# Design review: a minibinder for a Sedimentibacter nucleotidyltransferase domain

The starting design is a 64-residue, four-helix minibinder set against a nucleotidyltransferase domain-containing protein from Sedimentibacter. All structures and binding changes described here are computed predictions, not experimental observations.

Target sequence: MINSILINYKLINELKIHENLKEDILKCVQIIVAERIPIKKIGLFGSCSRGEANATSDIDLVVITNHQTTRVERGLIFDAVNCIDLNTKCDIVFYTDEQLISSSRWFEKSIKENVIWIGGI

Starting design: PPPPVSPALVALFRRLARRLSRDPDYFARFYGDIEDLTPEEIAEVLSRSETMREKLRRFAAELA

This is the structural model for those sequences.
């Protein structure tokens, strides 16, 4: 099932990060939401979400889907993002709500603590 | 449904995937997810991704 995703352009514009990173975030999010996977919401985490990013910081995105993504689905998204012109690099991780919410692992906890949801249903 | 892919095309796709997965860029680790796709999965990728079809065509031309 493909869902309509509303991108929070105002929130992205108001982030306290370099303008180049805001442009890259928007480009990546627009590509991701155009893919034929059942995306529920998209969040920003890592240094950009913590206000610690500099001009060369990577972009870290978490994509929440309605079901576990397959490696074909992830490959299609990674290939599409790889083909756009970015000022920096974009890393993307995928979870269902249950996978992220219920995880006790350090990495998923760090995402939950700092994520800024920038798009969703 | 997409047509079946030949064993030769499967082999070519896997060679391309291995090449892409060895790129030191952070995208390289995600191409590793597709390095071992089944023939059916490869057919799905090639039917859904014009970008991957073009990469494969260019890769094949390089080998010719």
């Amino acid at each position: 099932m493909i869902n309509s995703i509303l991108i929070n352009y105002k929130l992205i514009n108001e982030l306290k990060i370099h303008e180049n990173l805001k442009e890259d975030i928007l480009k990546c999010v627009q590509i991701i939401v155009a893919e034929r996977i059942p995306i529920k919401k998209i969040g920003l985490f890592g240094s950009c979400s913590r206000g610690e990013a500099n001009a060369t910081s990577d972009i870290d995105l978490v994509v929440i889907t309605n079901h576990q993504t397959t490696r074909v689905e992830r490959g299609l998204i990674f290939d599409a993002v790889n083909c756009i012109d970015l000022n920096t690099k974009c890393d993307i991780v995928f979870y269902t709500d249950e996978q992220l919410i219920s995880s006790s692992r350090w990495f998923e906890k760090s995402i939950k603590e700092n994520v800024i949801w920038i798009g969703g249903i | 449904p997409p047509p079946p892919v030949s064993p030769a095309l499967v082999a070519l796709f896997r060679r391309l995937a291995r090449r892409l997965s060895r790129d030191p860029d952070y995208f390289a680790r995600f191409y590793g997810d597709i390095e071992d796709l089944t023939p059916e999965e490869i057919a799905e990728v090639l039917s859904r991704s014009e970008t991957m079809r073009e990469k494969l065509r260019r890769f094949a031309a390089e080998l010719a």

The binder lies along the target helix spanning Arg71 to Cys83. From binder helix 2, Phe27 meets target Asn82, Phe30 rests on Phe78, and Arg29 forms a salt bridge with Asp91 on a neighbouring strand. In the binder's next loop, Asp36 makes a backbone hydrogen bond to target Arg71, and Leu37 leans against the same arginine.

From binder helix 3, Glu41 pairs with target Arg71 and joins Glu44 and Val45 around target Val72. Binder Arg48 touches target Leu76 and hydrogen-bonds to the backbone of target Arg36. From helix 4, Thr51 contacts target Asp79 and Cys83, and Lys55 pairs with Asp79.

Every edit is to the binder, and each variant is compared with its parent, the best design up to that point.

## K55R

This edit puts arginine in place of Lys55, the helix 4 partner of target Asp79. With K55R, affinity for the target will probably increase. Arg55 keeps the salt bridge, and its longer reach and broader charged group may meet the carboxylate more comfortably. The variant becomes the parent.

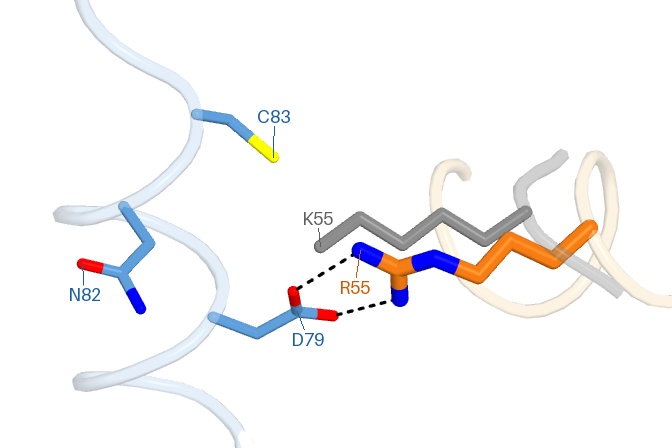
K55R beside target Asp79, Asn82 and Cys83, with the old side chain gray, the new one orange and target residues blue. The close-ups each come from a single predicted structure, whose polar contacts are dashed; the text goes by what most predictions agree on, which may be fewer bonds.

## F30Y/Y31F/V45Q

In the parent, Phe30 and Tyr31 of helix 2 lie against target Gly75, and Val45 against target Val72. In this variant, the predicted bond with the target is far weaker than in the parent. No reliable binding arrangement emerges. Adding polar groups at two nonpolar contacts could be costly, as could removing the Tyr31 hydroxyl, but the effects cannot be separated.

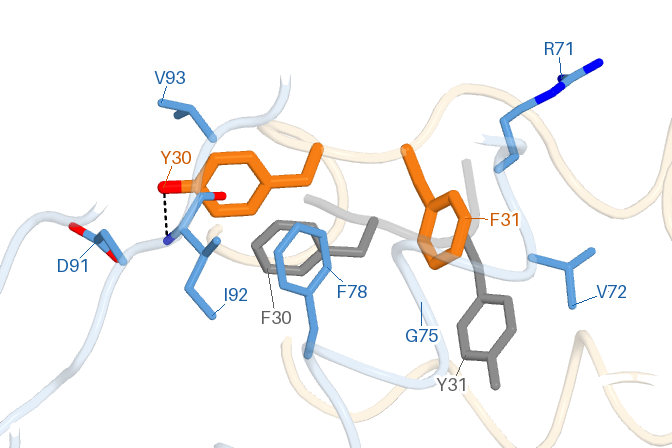
F30Y and Y31F with target Arg71, Gly75, Phe78 and Asp91.

## A17L

Leucine replaces Ala17, a helix 1 residue with no lasting target contact. Under A17L, the interface is expected to become weaker. Leu17 also stays clear of the target, so the contacts do not explain the loss.

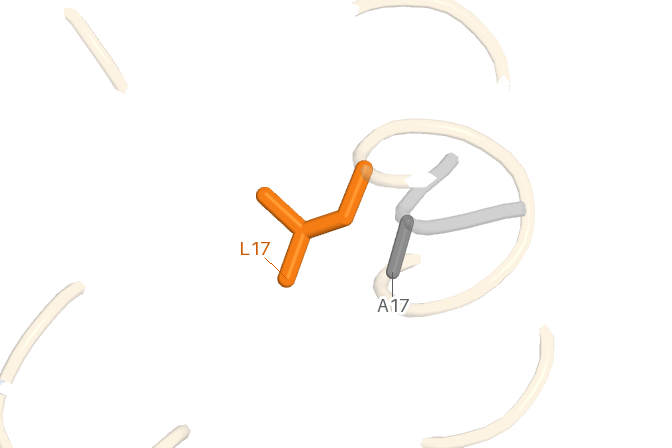
A17L, with no target residue near enough to show.

## Y31W/V45Y/R48N

Binder Tyr31, Val45 and Arg48 touch target Gly75, Val72 and Leu76, respectively. In this model, editing all three appears to leave the binder worse at binding. Trp31 grazes target Phe78, Asn48 stays on Leu76, and Tyr45 contacts Gly75, Leu76 and Asp79, hydrogen-bonding to Asp79 and the Gly75 backbone.

The binder also shifts, bringing Phe27 onto target Phe78 but breaking the backbone bond from Asp36 to target Arg71. The larger rings may gain local contacts at the expense of the overall fit.

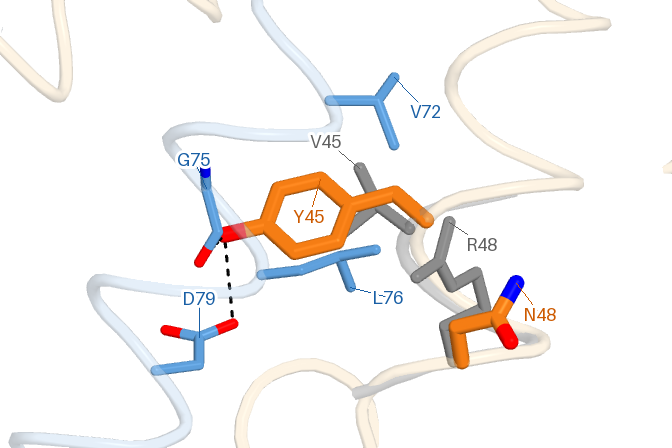
V45Y and R48N near target Val72, Gly75, Leu76 and Asp79, with the old binder overlaid on the new pose.

## R29P/T51F/R55E

Binder Arg29 and Arg55 form salt bridges with target Asp91 and Asp79, while Thr51 lightly brushes target Asp79 and Cys83. With these edits, affinity will probably fall sharply. The binder finds no dependable placement. Proline may distort helix 2, glutamate may repel Asp79 and phenylalanine may crowd the site, though none is tested alone.

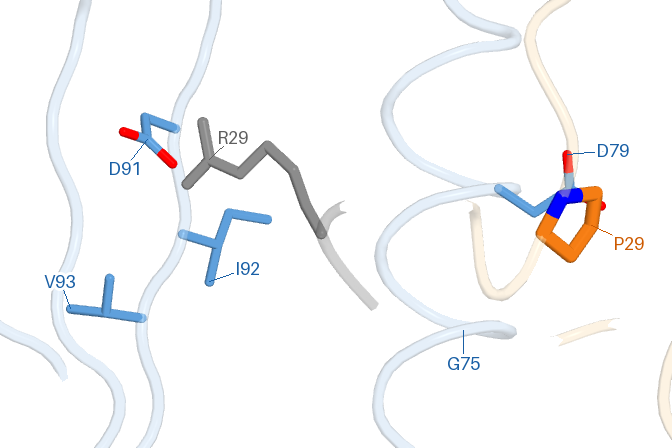
R29P overlaid on the parent's pose, with target Asp91, Ile92 and Val93.

## E41Y

Glu41 in helix 3 pairs with target Arg71 and touches target Val72. In the E41Y variant, modelled binding is far weaker than in the parent. The binder's position becomes uncertain. Tyrosine is bulky and uncharged, which suggests that this spot needs the salt bridge, a slimmer side chain or both.

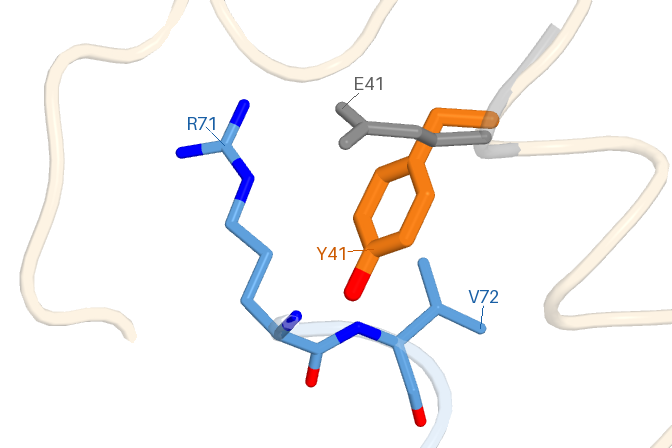
E41Y overlaid on the parent's pose, beside target Arg71 and Val72.

## R29L/Y31F/R48S

The parent's Arg29 pairs with target Asp91, its Tyr31 covers Gly75, and its Arg48 lies along Leu76. Under these edits, the interface is predicted to weaken. Leu29 leaves the target and Ser48 only skims Leu76, although Phe31 spreads over target Val72, Gly75 and Leu76, and binder Phe30 reaches Asn82. Reduced packing at position 48 or the missing tyrosine hydroxyl could each contribute.

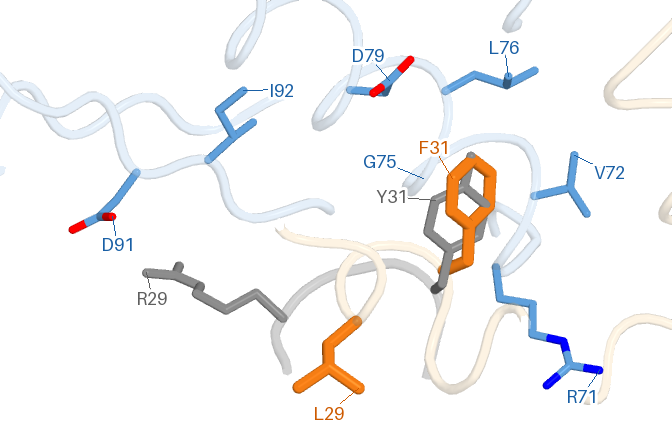
Y31F and R29L with target Val72, Gly75, Leu76 and Asp91.

## R58E

This edit reverses the charge of Arg58, a helix 4 residue without a stable target partner. In the model, R58E appears to leave the binder about as good at binding as before. Glu58 has no partner either, which probably explains the indifference. The edit is not kept.

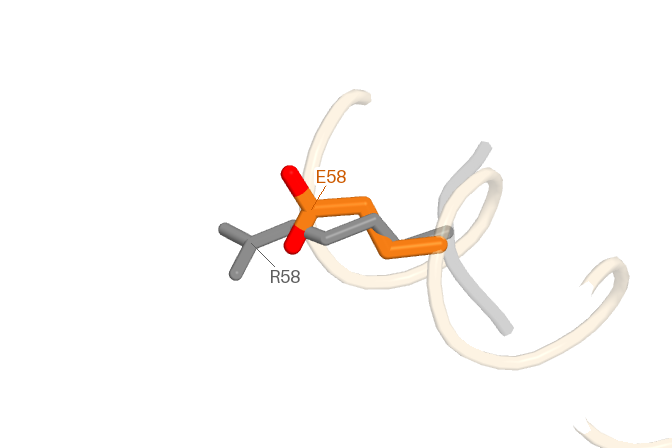
R58E, with no target residue within drawing distance.

## R48M

Methionine replaces Arg48, which lies against target Leu76 from helix 3. With R48M, affinity will probably decrease. Met48 preserves that contact, but binder Glu44 now sits close to target Glu73. Arginine may therefore do two jobs, covering the leucine with its carbon chain while its charge eases repulsion between nearby acids.

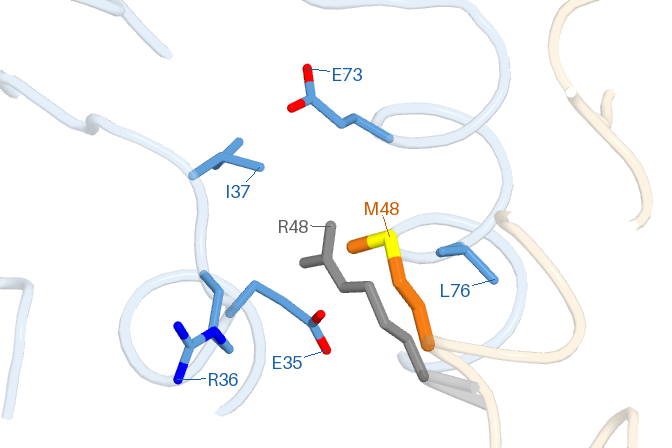
R48M among target Glu35, Arg36, Glu73 and Leu76.

## Y31W/L37A/E41S

Binder Tyr31 covers target Gly75, Leu37 and Glu41 both hold target Arg71, and Glu41 also meets Val72. In this variant, the computed bond with the target is far weaker than in the parent. The complex has no well-defined arrangement. Shortening two partners of Arg71 is a plausible cause, though the tryptophan may share the blame.

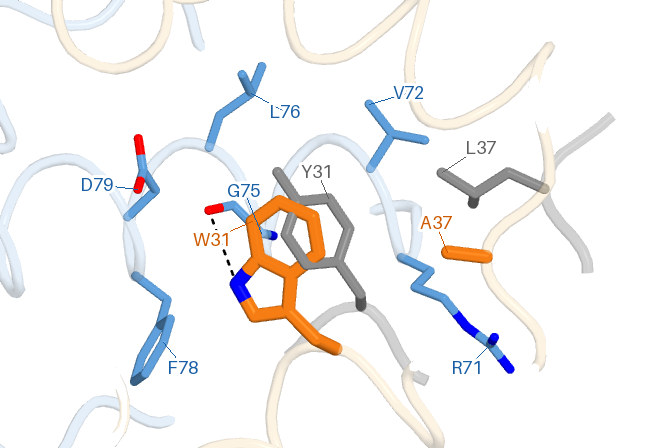
Y31W and L37A with target Arg71, Val72, Gly75 and Phe78.

## F30E

This edit puts an acid in place of Phe30, which rests against target Gly75. Under F30E, the interface is expected to become weaker. Yet Glu30 forms a salt bridge with target Arg74 and touches Phe78, while binder Phe27 gains contact with Phe78 and Tyr31 with Val72. The new ion pair may not repay the cost of drawing a carboxylate out of water.

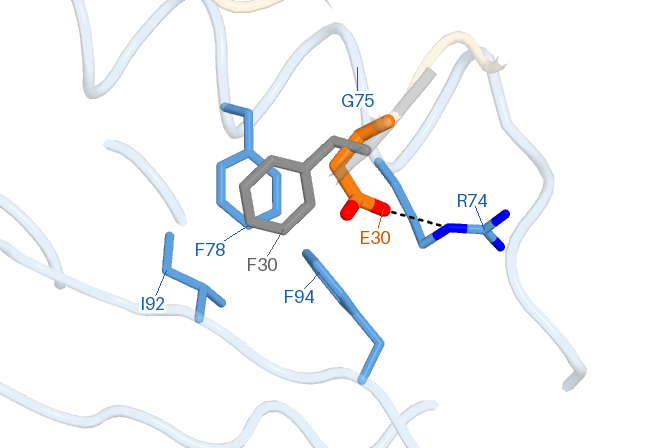
F30E beside target Arg74, Phe78, Ile92 and Phe94.

## D25Y/F30D/E41M

Asp25 in helix 2 has no regular target contact, Phe30 touches target Gly75, and Glu41 engages target Arg71 and Val72. In this model, the three edits appear to leave the binder much worse at binding. It cannot be placed reliably. The loss is consistent with two earlier liabilities, an acid at position 30 and removal of the acid at 41.

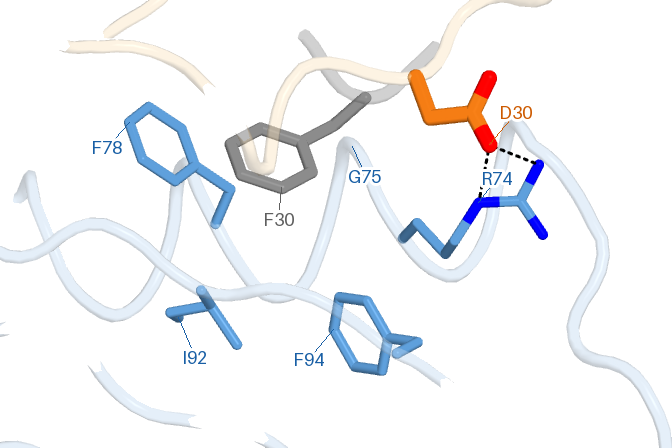
F30D with target Arg74, Gly75 and Phe78.

## L37V

Leu37, in the loop between helices 2 and 3, leans on target Arg71. With valine there, affinity will probably drop steeply. No trustworthy docking remains. Valine is only one carbon smaller but branches nearer the backbone, so it may fall short of the arginine or reshape the loop.

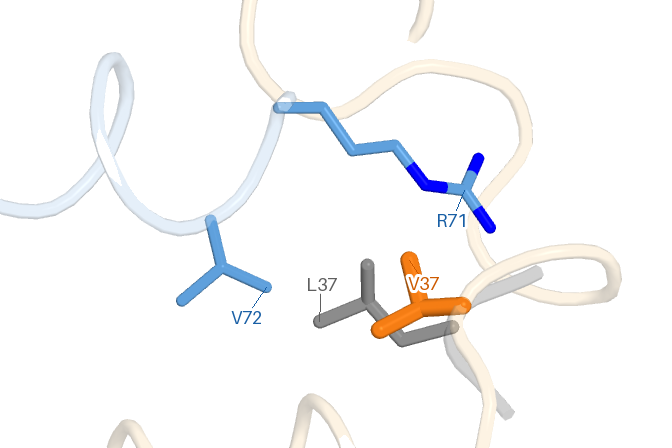
L37V overlaid on the parent's pose, near target Arg71 and Val72.

## R29H

Arg29 in helix 2 lies against target Asp91 and forms a salt bridge with it. In the R29H variant, predicted binding is about as strong as in the parent. His29 gives up the bridge and just brushes target Phe78, while binder Glu44 approaches target Glu73. The Asp91 bridge seems dispensable, perhaps because water can satisfy its charges almost as well. The parent still carries only K55R.

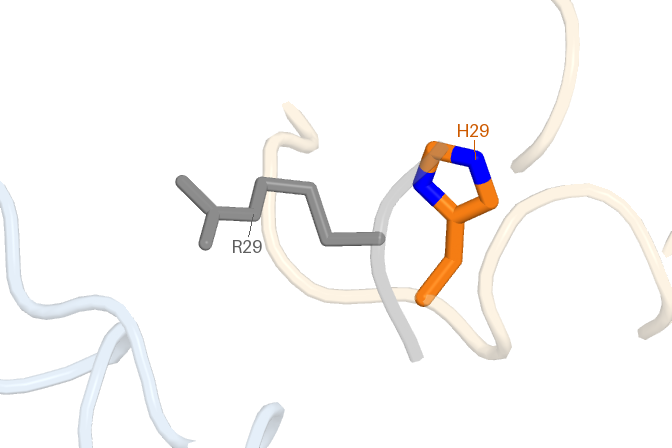
R29H with the old binder overlaid on the new pose and no target residue close enough to show.

## A17L/D25R/F27L

In the parent, neither Ala17 in helix 1 nor Asp25 and Phe27 in helix 2 keep a consistent hold on the target. Under these edits, the interface is predicted to become stronger. Leu27 settles against target Phe78, as do binder Leu20, Ser21 and Tyr26, and Leu17 grazes the ring. Arg25 finds no steady partner, and Arg55 loses its bridge to target Asp79.

Better burial of Phe78 is the likely gain. A17L alone is unfavourable, so either its effect depends on its neighbours or the other edits outweigh it. All three carry forward.

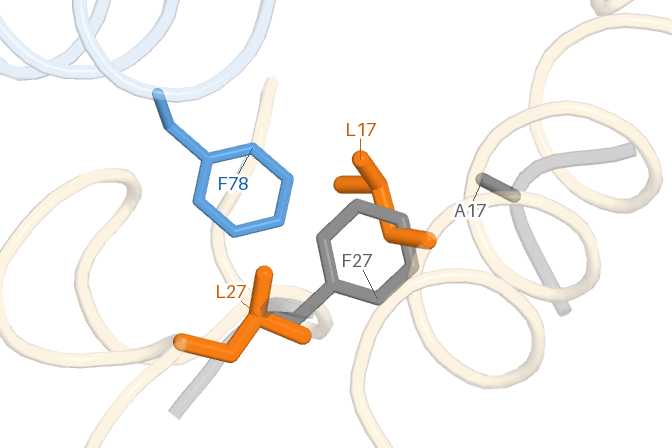
F27L and A17L with target Phe78.

## V10A

Alanine replaces Val10, a helix 1 residue that does not engage the target. In this model, V10A appears to leave the binder better at binding. Ala10 makes no lasting contact either, so the contacts offer no explanation, although alanine's preference for helices might help the fold. The edit joins the parent.

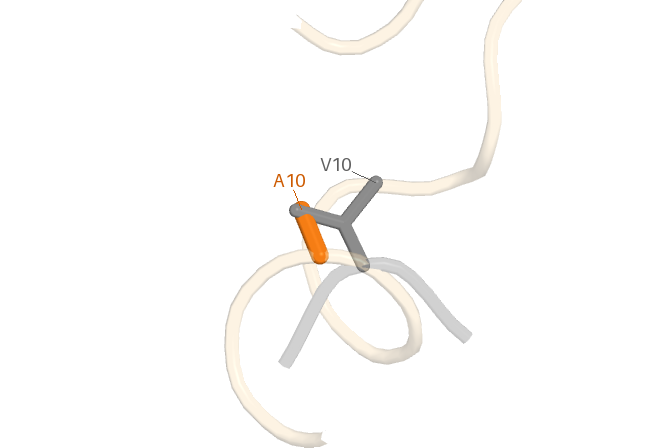
V10A, with no target residue near enough to draw.

## Y31D

Tyr31 now covers target Gly75 and Phe78 and hydrogen-bonds to Asp79. With Y31D, affinity will probably decrease greatly. Asp31 instead touches target Arg71 and pairs with Arg74 as the binder shifts. Binder Arg29 moves onto Phe78 and Phe30 onto Val72 and Gly75, while Leu20, Ser21 and Tyr26 all lose Phe78.

Glycine leaves a flat patch on a helix that suits an aromatic ring. A short acid probably cannot fill it, and the new salt bridge seems a poor exchange for the lost packing.

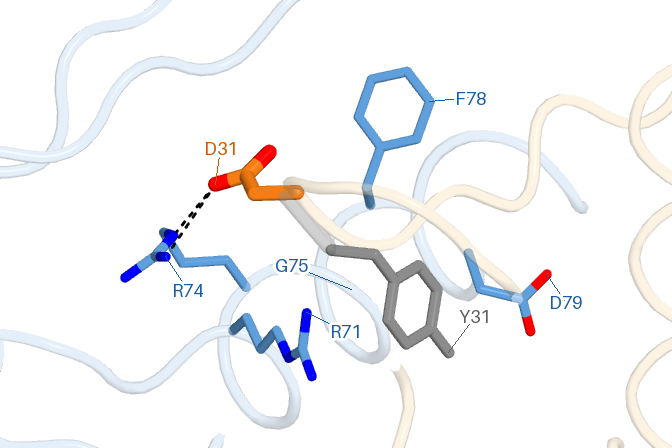
Y31D among target Arg71, Arg74, Gly75, Phe78 and Asp79.

## L20I/F30A/D36S

Binder Leu20 touches target Phe78, and Asp36 makes its backbone bond to target Arg71. Phe30 has a backbone bond to target Arg74 and nestles among Arg74, Phe78, Ile92 and Phe94. In this variant, the modelled bond with the target is stronger than in the parent.

Ile20 moves to target Asn82, Ala30 keeps the backbone bond and the contacts with Arg74 and Phe78, and Ser36 adds a hydrogen bond to Arg71. Binder Arg22 now meets target Leu86 and bonds to the backbone of Ile84 and Leu86. Meanwhile, binder Ser21 and Tyr26 release Phe78, and Tyr26 loses a bond to the target's Cys90 backbone. The new hydrogen bonds may outweigh these losses, but no single edit can be credited. All three are kept.

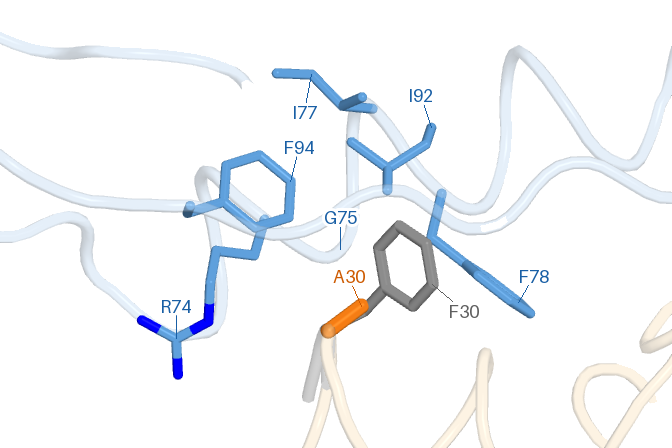
F30A with target Arg74, Phe78, Ile92 and Phe94.

## The resulting design

The best design overall carries V10A/A17L/L20I/D25R/F27L/F30A/D36S/K55R. It is predicted to bind far better than the starting design, and its interface is modelled with confidence.

Final design: PPPPVSPALAALFRRLLRRISRDPRYLARAYGDIESLTPEEIAEVLSRSETMRERLRRFAAELA

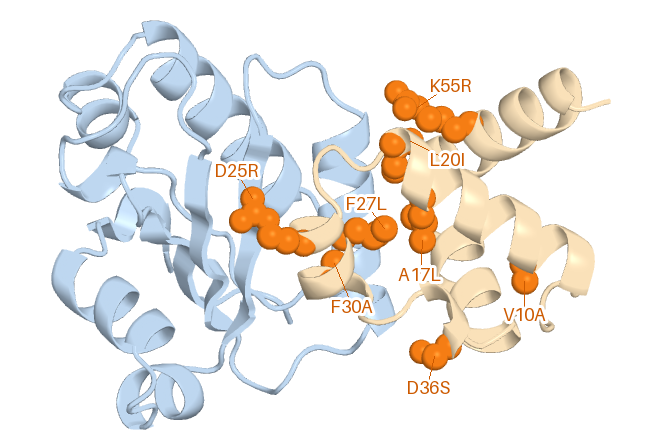
The final complex, with the target pale blue, the binder pale orange and side chains that differ from the start as orange spheres.

## What this target wants

The predictions favor a close grip on target Arg71, with leucine at binder position 37, glutamate at 41 and a backbone hydrogen bond from 36, where serine can add a side-chain bond. L37V and E41Y are each enough to cause a large predicted loss.

Along the same target helix, they favor tyrosine at binder position 31, covering Gly75 and bonding to Asp79. Every replacement fares worse, though only aspartate is tested alone. Target Phe78 seems to suit nonpolar neighbours such as binder Leu27 and Ala30, both introduced alongside other edits. Arginine is preferred at binder position 48, over target Leu76, and at 55, which ends up bonding to the backbone of target Cys83.

At the edge of the site, binder Arg22 bonds to the backbone of target Ile84, Leu86 and Thr88, and binder Asp23 pairs with target Lys89, though neither position is tested. Binder positions 29 and 58 tolerate histidine and glutamate, respectively.

The predictions argue against acids at binder positions 30 and 31, shorter side chains at 37, and losing the charge at 41 or 48. Larger or polar replacements for Val45 appear only in unfavourable combinations. A new salt bridge to target Arg74 does not by itself signal better predicted binding.